# Fitting a minibinder to a tetratricopeptide repeat protein

How can a binder cover exposed hydrocarbon while accommodating the charges and amides beside it? That is the problem posed by this helical site on a tetratricopeptide repeat protein from Gloeocapsopsis.

Target sequence: MLNEQAKLAKIVNSLQEIDRCNQTIQLDPSSAIAYYNRAQTYERLGEKAAAIADYNQAIRLNTNYTEAYYNRGLAYVDLGHKKQALQDFRAAAKLFFAKGDIENYQTAKSLCQEIHQLKTLNNDNNSSPIVENMFSATVN

Starting binder, 76 residues: MTLEEQLEALFATGDKSPETIKKMLKLIIAQWAEARVLYAAIIARPGSGSAEARRRRLQRNRARIRGEIQRVKALL

Folding the sequences together gives this model.
């Protein structure tokens, strides 16, 4: 009972965050950050298609948006779109390396390796332990 | 029934169960898909004669959705 009420309150907070992002985008339609933030909020709501659409827009507005590539890659893993996820993790790794962010560069590279292993293991089931671990990672 | 009418029907039941509140929230999320389409059309052709009508509809939709969120928040 209390856990369900807390979940519903978090959904309401996410809807209010989307409204704030909508206002920011209305005032500045070229704000890659506002699209990225709205994508993150849609992802928390489980709205993967809406999240990917907003990541696409953030990347179109800033082709070097490292975090948008990385998090779109995670969304593609959740959807089972391995090719698209690999492309995004490689783009993110390249950009992390260019920034000197070695920790996140190594994380993005290891995700590419895990996706190859998941291809072999995923023939057994659809769940992905790597996705669970990724949500506990400190990458923004 | 429109998404707006479906939501009003749920409010009219007086049901505050988590299941019904979840249905209300899903209807609110679906209404935002409509608003995104209006916004994309405005951005694509900002000076067109129909863009003003789309802006007015978008503002009405956002104001209504904001109110719906507050109504659901009040049930929690």
């Amino acid at each position: 009972m209390l856990n369900e009420q807390a979940k519903l309150a978090k959904i309401v907070n996410s809807l209010q965050e989307i409204d704030r992002c909508n206002q920011t985008i209305q005032l500045d339609p070229s704000s890659a950050i506002a699209y990225y933030n709205r994508a993150q909020t849609y992802e928390r709501l489980g709205e993967k298609a809406a999240a990917i659409a907003d990541y696409n827009q953030a990347i179109r507005l800033n082709t070097n948006y490292t975090e948008a590539y990385y998090n779109r890659g995670l969304a593609y893993v959740d959807l089972g779109h391995k090719k698209q996820a690999l492309q995004d993790f490689r783009a993110a790794a390249k950009l992390f390396f260019a920034k000197g962010d070695i920790e996140n560069y190594q994380t993005a590279k290891s995700l590419c390796q895990e996706i190859h292993q998941l291809k072999t293991l995923n023939n057994d089931n659809n769940s992905s332990p790597i996705v669970e671990n990724m949500f506990s990672a400190t990458v923004n | 029934m429109t998404l707006e009418e479906q939501l009003e029907a749920l409010f009219a039941t007086g049901d505050k169960s988590p299941e019904t509140i979840k249905k209300m929230l899903k209807l609110i999320i679906a209404q935002w898909a409509e608003a995104r389409v209006l916004y994309a059309a405005i951005i694509a052709r900002p000076g067109s004669g129909s863009a003003e009508a789309r802006r007015r509809r978008l503002q009405r939709n956002r104001a209504r959705i904001r109110g719906e969120i507050q109504r659901v928040k009040a049930l929690l």

The binder's second and third helices face target residues that run from nonpolar L8, V12 and L15 to polar D19, N22 and Q26. Each step alters the incumbent, the best design so far. Every structure and change in binding here is computed, not measured.

## 1. R36K, Y39F and R66D

Binder R36 grazes target R38, Y42 and A50, binder Y39 rests on target I25, and binder R66 forms a salt bridge with target D19. Do these substitutions reduce the predicted hold?

Prediction: Yes, greatly. No reliable pose emerges. Placing aspartate opposite target D19 could turn attraction into repulsion, but the three effects cannot be separated.

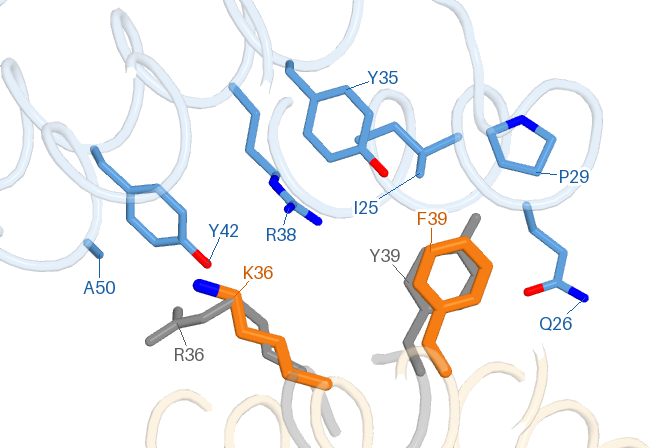
Y39F and R36K near target I25, Y35, R38 and Y42, with old side chains gray, new ones orange and target residues blue. The close-ups each come from a single predicted structure, whose polar contacts are dashed; the text follows the consensus of the predictions, so the two can differ.

## 2. K73P

Binder K73, in helix 3, lies against target V12. Which way does predicted binding move with proline?

Prediction: Downward. P73 makes no lasting contact, and binder R62 loses its hydrogen bond to target Q26. Proline lacks a backbone amide hydrogen and probably disturbs the helix.

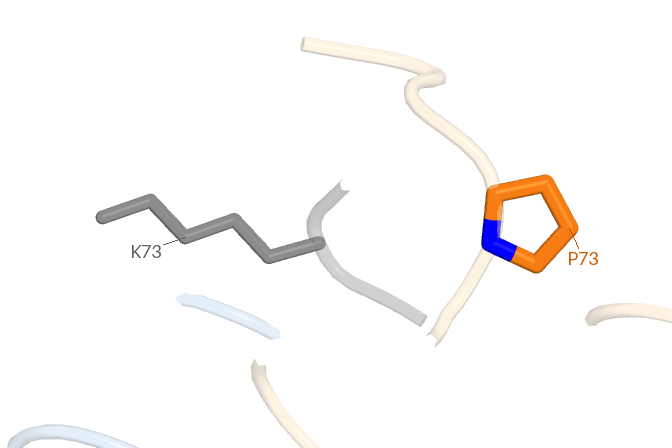
K73P, with the old binder overlaid on the new pose and no target residue near enough to draw.

## 3. R62Y

Binder R62, in helix 3, touches target N22 and hydrogen-bonds to target Q26. Does tyrosine help or harm modelled binding?

Prediction: It helps greatly, and R62Y joins the incumbent. Y62 lies against both residues, while binder R36, Y39 and R66 add packing. The ring may offer these amides a broad surface while removing a positive charge near target R38.

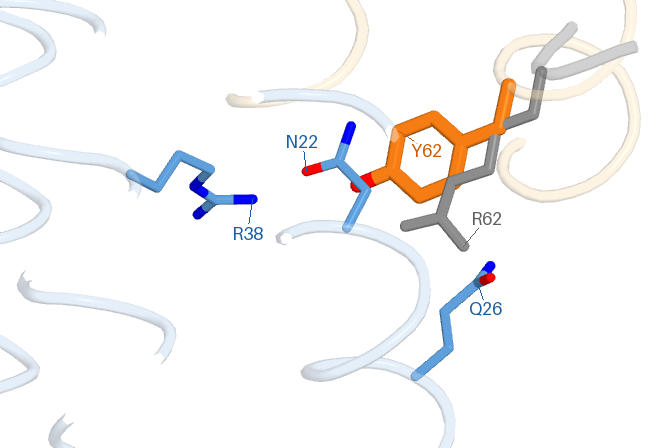
R62Y beside target N22, Q26 and R38.

## 4. Y39E

Binder Y39, in helix 2, now meets target I25 and Y35, hydrogen-bonding to the latter. Is Y39E expected to keep, gain or lose binding?

Prediction: Likely to gain, so it is carried forward. E39 forms a salt bridge with target R38, which apparently outweighs both the lost ring contacts and the nearby negative charge of target D54.

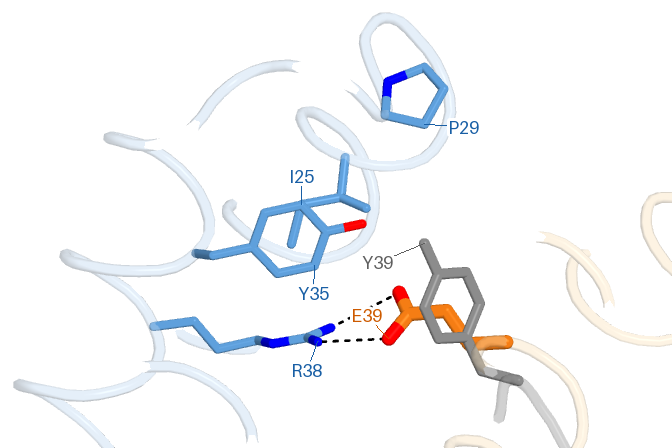
Y39E among target I25, P29, Y35 and R38.

## 5. E39M

Methionine replaces the binder glutamate that pairs with target R38. Is its computed effect affinity-enhancing, affinity-reducing or affinity-neutral?

Prediction: Strongly affinity-reducing. M39 only brushes target A50. A flexible but uncharged side chain cannot supply the salt bridge, which supports charge pairing as the source of glutamate's advantage.

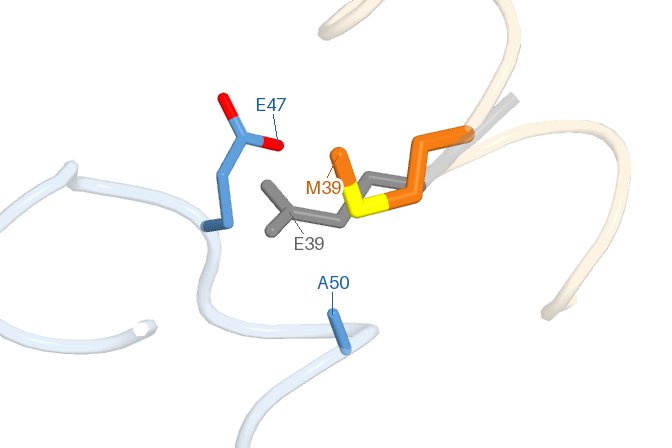
E39M near target E47 and A50, with the old binder overlaid on the new pose.

## 6. P18E

Binder P18, early in helix 2, touches target E4. Does glutamate loosen the predicted hold?

Prediction: No, the hold is about the same, and the incumbent stays. E18 reaches target L8 as well as E4. The extra packing may be offset by bringing two acids together.

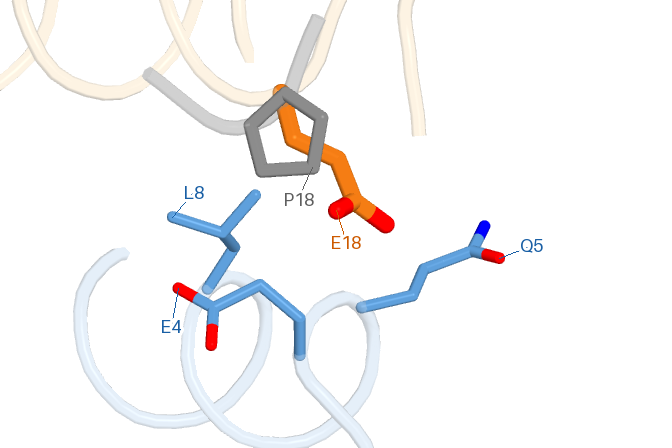
P18E beside target E4, Q5 and L8.

## 7. E39N, L58E and Q59K

Binder E39 pairs with target R38, while L58 and Q59 in binder helix 3 skim target Q26. Where do these substitutions take predicted binding?

Prediction: Downward. N39 has no steady partner, E58 and K59 remain peripheral, and binder Y62 slips off target Q26. Losing the salt bridge is a plausible cause, though it is not isolated here.

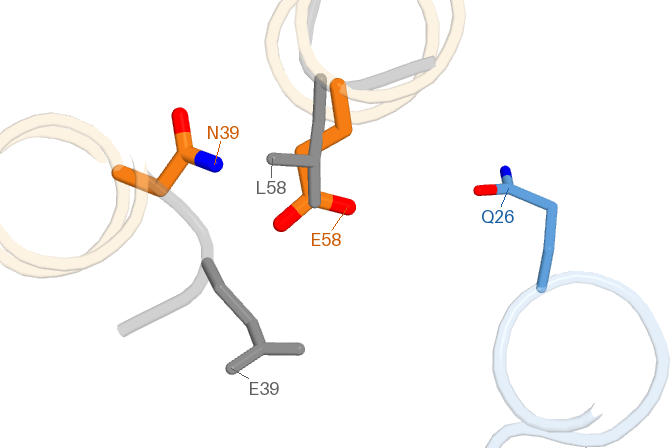
E39N and L58E with target Q26, the old binder overlaid on the new pose.

## 8. R36Q, R55N and L76A

Binder R36 sits near target R38, touches Y42, hydrogen-bonds to the A50 backbone and pairs with D54. Binder R55 grazes target Q26. The binder's terminal L76 covers target L8 and A9, with a backbone hydrogen bond to Q5. Does replacing all three help or harm modelled binding?

Prediction: It harms severely, leaving no dependable pose. Glutamine cannot keep the salt bridge and alanine covers less surface, so either loss could contribute.

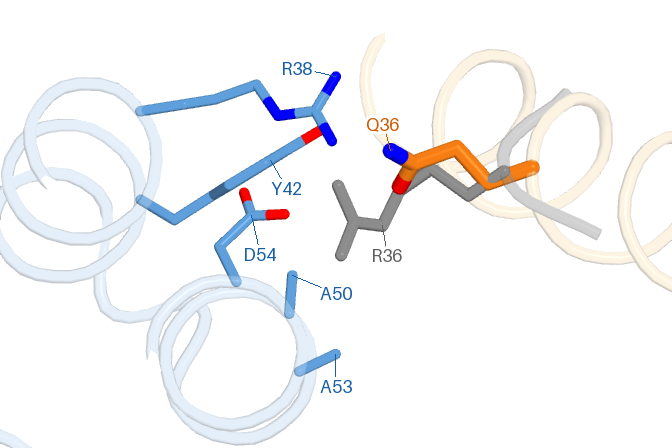
R36Q near target R38, Y42, A50 and D54, with the variant overlaid on the earlier pose.

## 9. I69T

Binder I69, in helix 3, rests on target L15. How is threonine's effect on computed affinity best classed?

Prediction: Roughly neutral, and it is not adopted here. T69 still meets target L15. Both side chains are beta-branched, and threonine's methyl group seems sufficient.

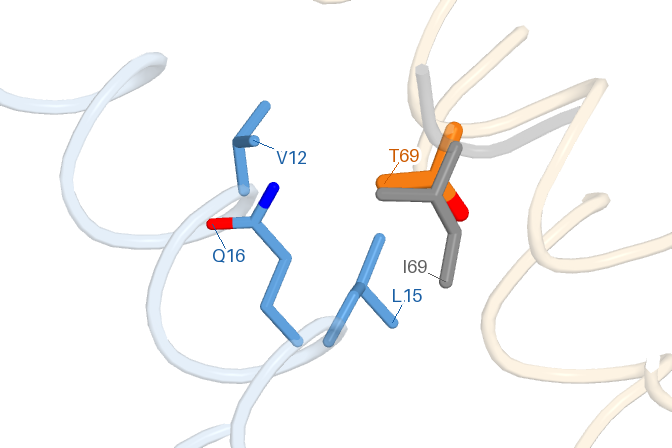
I69T beside target V12, L15 and Q16.

## 10. I29Y, W32M and K73L

In helix 2, binder I29 touches target L15 and E47, and binder W32 covers target L15, I18 and D19. Binder K73 meets target V12. Do these substitutions weaken the predicted hold?

Prediction: No, it hardly changes, and the incumbent stays. Y29 meets target Y42 and hydrogen-bonds to E47, M32 retains target L15 and I18, and L73 retains target V12. This patch may accept alternative packing, or gains and losses may cancel.

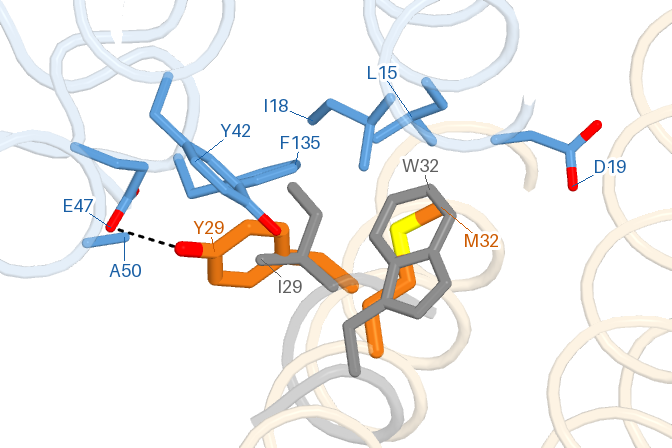
I29Y and W32M among target L15, I18, D19, Y42 and E47.

## 11. P18G, Y62F and L76D

Binder P18 touches target E4, binder Y62 lies on target N22 and Q26, and binder L76 engages target Q5, L8 and A9. Which way does predicted binding go with all three replaced?

Prediction: Sharply downward, with no trustworthy pose. Aspartate could be costly beside nonpolar target L8 and A9, but glycine's flexibility or the missing tyrosine hydroxyl may also matter.

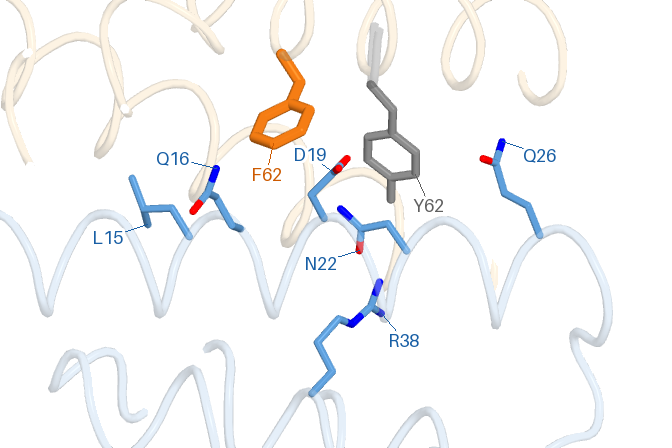
Y62F near target D19, N22, Q26 and R38, with the variant overlaid on the earlier pose.

## 12. I21V

Binder I21, in helix 2, leans on target L8. Does valine help or harm modelled binding?

Prediction: Neither, really, so isoleucine stays. V21 keeps the contact, suggesting that the extra carbon contributes little.

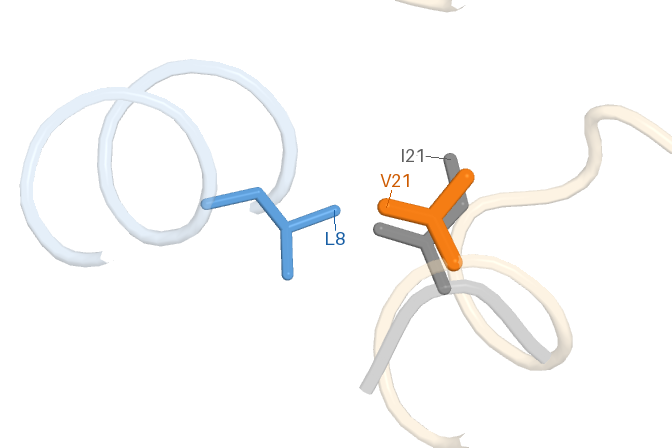
I21V beside target L8.

## 13. L76Y

Binder L76 covers target L8 and A9, its backbone bonding to target Q5. Should the tyrosine variant be expected to keep, gain or lose binding?

Prediction: Likely to keep it, without displacing the incumbent. Y76 preserves those contacts and adds target V12. The chain end seems to have room for a ring, but the added contact brings no clear benefit.

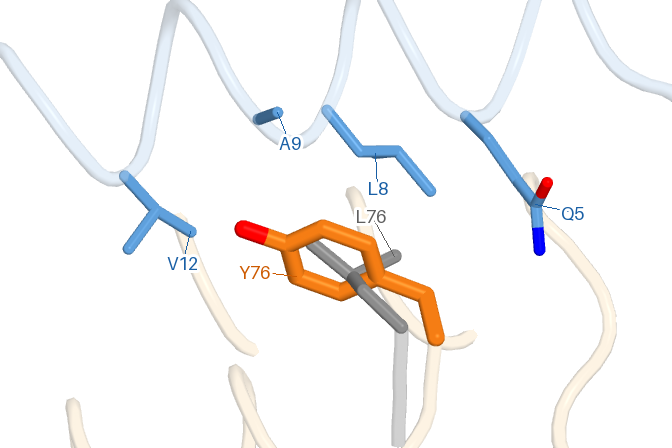
L76Y beside target Q5, L8, A9 and V12.

## 14. I21L, R36L and L58N

Binder I21 touches target L8, binder R36 engages target Y42, A50 and D54, and binder L58 skims target Q26. Do these substitutions enhance, reduce or preserve computed affinity?

Prediction: They reduce it. L21 keeps target L8, L36 touches only target A50, and N58 has no stable contact. The loss of arginine's polar bonds is a reasonable suspect, although R36L is not tested alone.

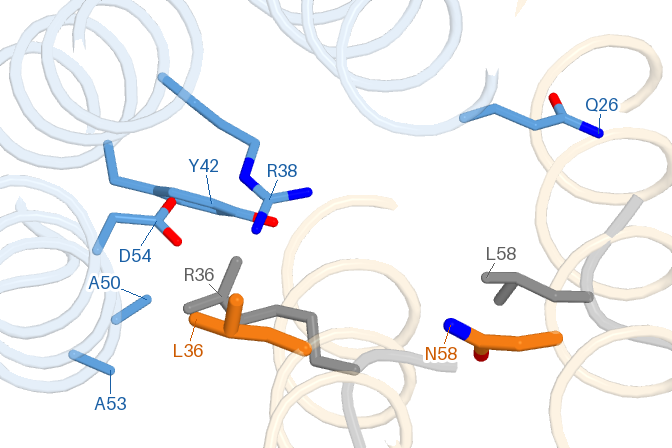
R36L and L58N with target Q26, R38, Y42, A50 and D54.

## 15. P18E, I69T and K73R

Binder P18, I69 and K73 touch target E4, L15 and V12, respectively. Does this combination reduce the predicted hold?

Prediction: No, the hold becomes firmer, and all three enter the incumbent. E18 meets target L8 while close to E4, and T69 keeps target L15. R73 retains target V12 and hydrogen-bonds to target N13 and Q16. Since P18E and I69T are each about neutral alone, arginine's branched, hydrogen-donating tip is the likeliest contributor, though the substitutions may cooperate.

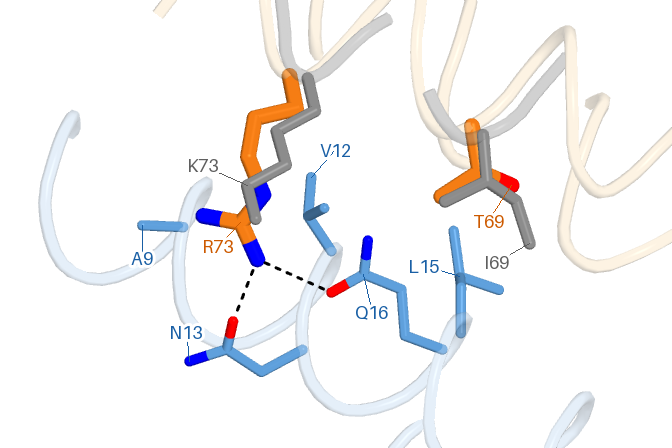
K73R and I69T beside target V12, N13, L15 and Q16.

## 16. E39F, I43L and Q59R

Binder E39 pairs with target R38, binder I43 in helix 2 brushes target Y35 and Q57, and binder Q59 now hydrogen-bonds to target Q26. In which direction does predicted binding move?

Prediction: Downward. F39 meets target I25 and Q26, L43 meets target P29, and R59 merely grazes target Q26. Binder W32 also loses contacts with target L15 and Y42. The new packing apparently cannot repay the lost interactions.

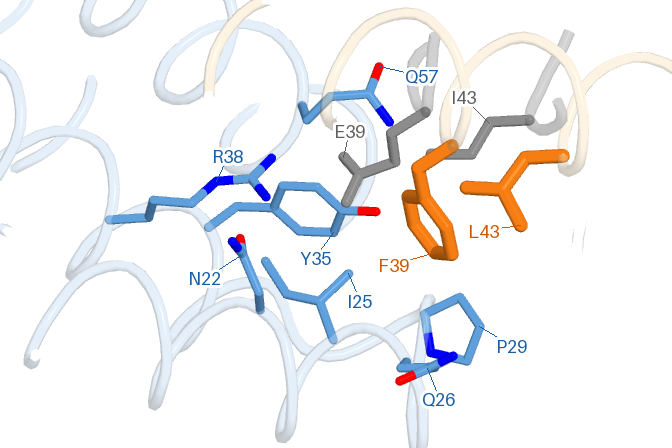
E39F and I43L among target I25, Q26, P29, Y35 and R38.

## 17. T69W

Binder T69 rests on target L15. Does tryptophan help or harm modelled binding?

Prediction: It harms. W69 spreads over target L15, Q16 and D19, but binder I21 and L25 lose their packing against target L8. The bulky ring may shift the binder, gaining local contact at a cost elsewhere.

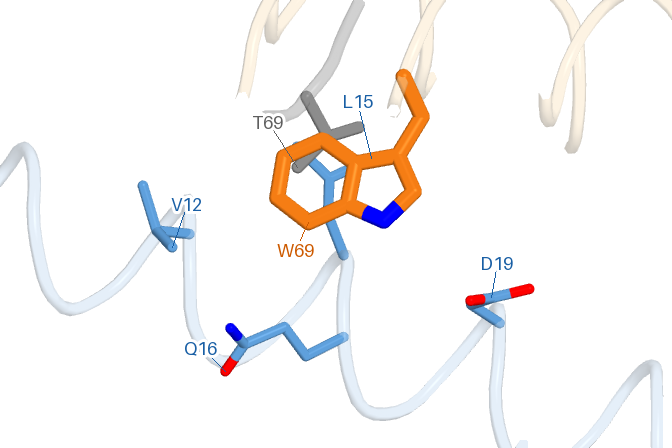
T69W beside target V12, L15, Q16 and D19.

## What does this target want from a binder?

The best design comes from step 15. It carries P18E, Y39E, R62Y, I69T and K73R, has a confidently modelled interface, and is predicted to bind far better than the start.

Final binder: MTLEEQLEALFATGDKSEETIKKMLKLIIAQWAEARVLEAAIIARPGSGSAEARRRRLQRNYARIRGETQRVRALL

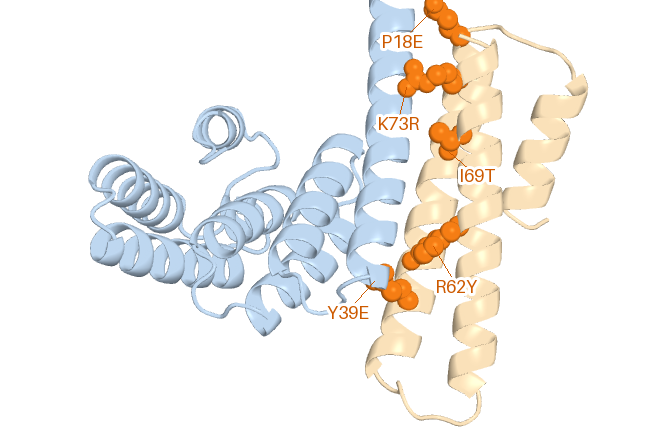
The final complex, with the target pale blue, the binder pale orange and side chains that differ from the start as orange spheres.

The predictions favor nonpolar coverage of target L8, I11, L15 and I18, supplied by binder I21, L25, I28, I29, W32 and L76. This surface allows some variation, including valine at binder position 21 and tyrosine at 76. Position 69 suits a compact isoleucine or threonine.

Around that patch, they favor tyrosine at binder position 62 against target N22 and Q26, glutamate at 39 opposite target R38, and probably arginine at 73 reaching target N13 and Q16. Binder R36 and R66, paired with target D54 and D19, look worth keeping, although they are only ever replaced alongside other residues.

The predictions argue against proline at binder position 73, tryptophan at 69 and an uncharged residue at 39. Less certainly, they also disfavor an acid at 66 and a small or acidic side chain at 76.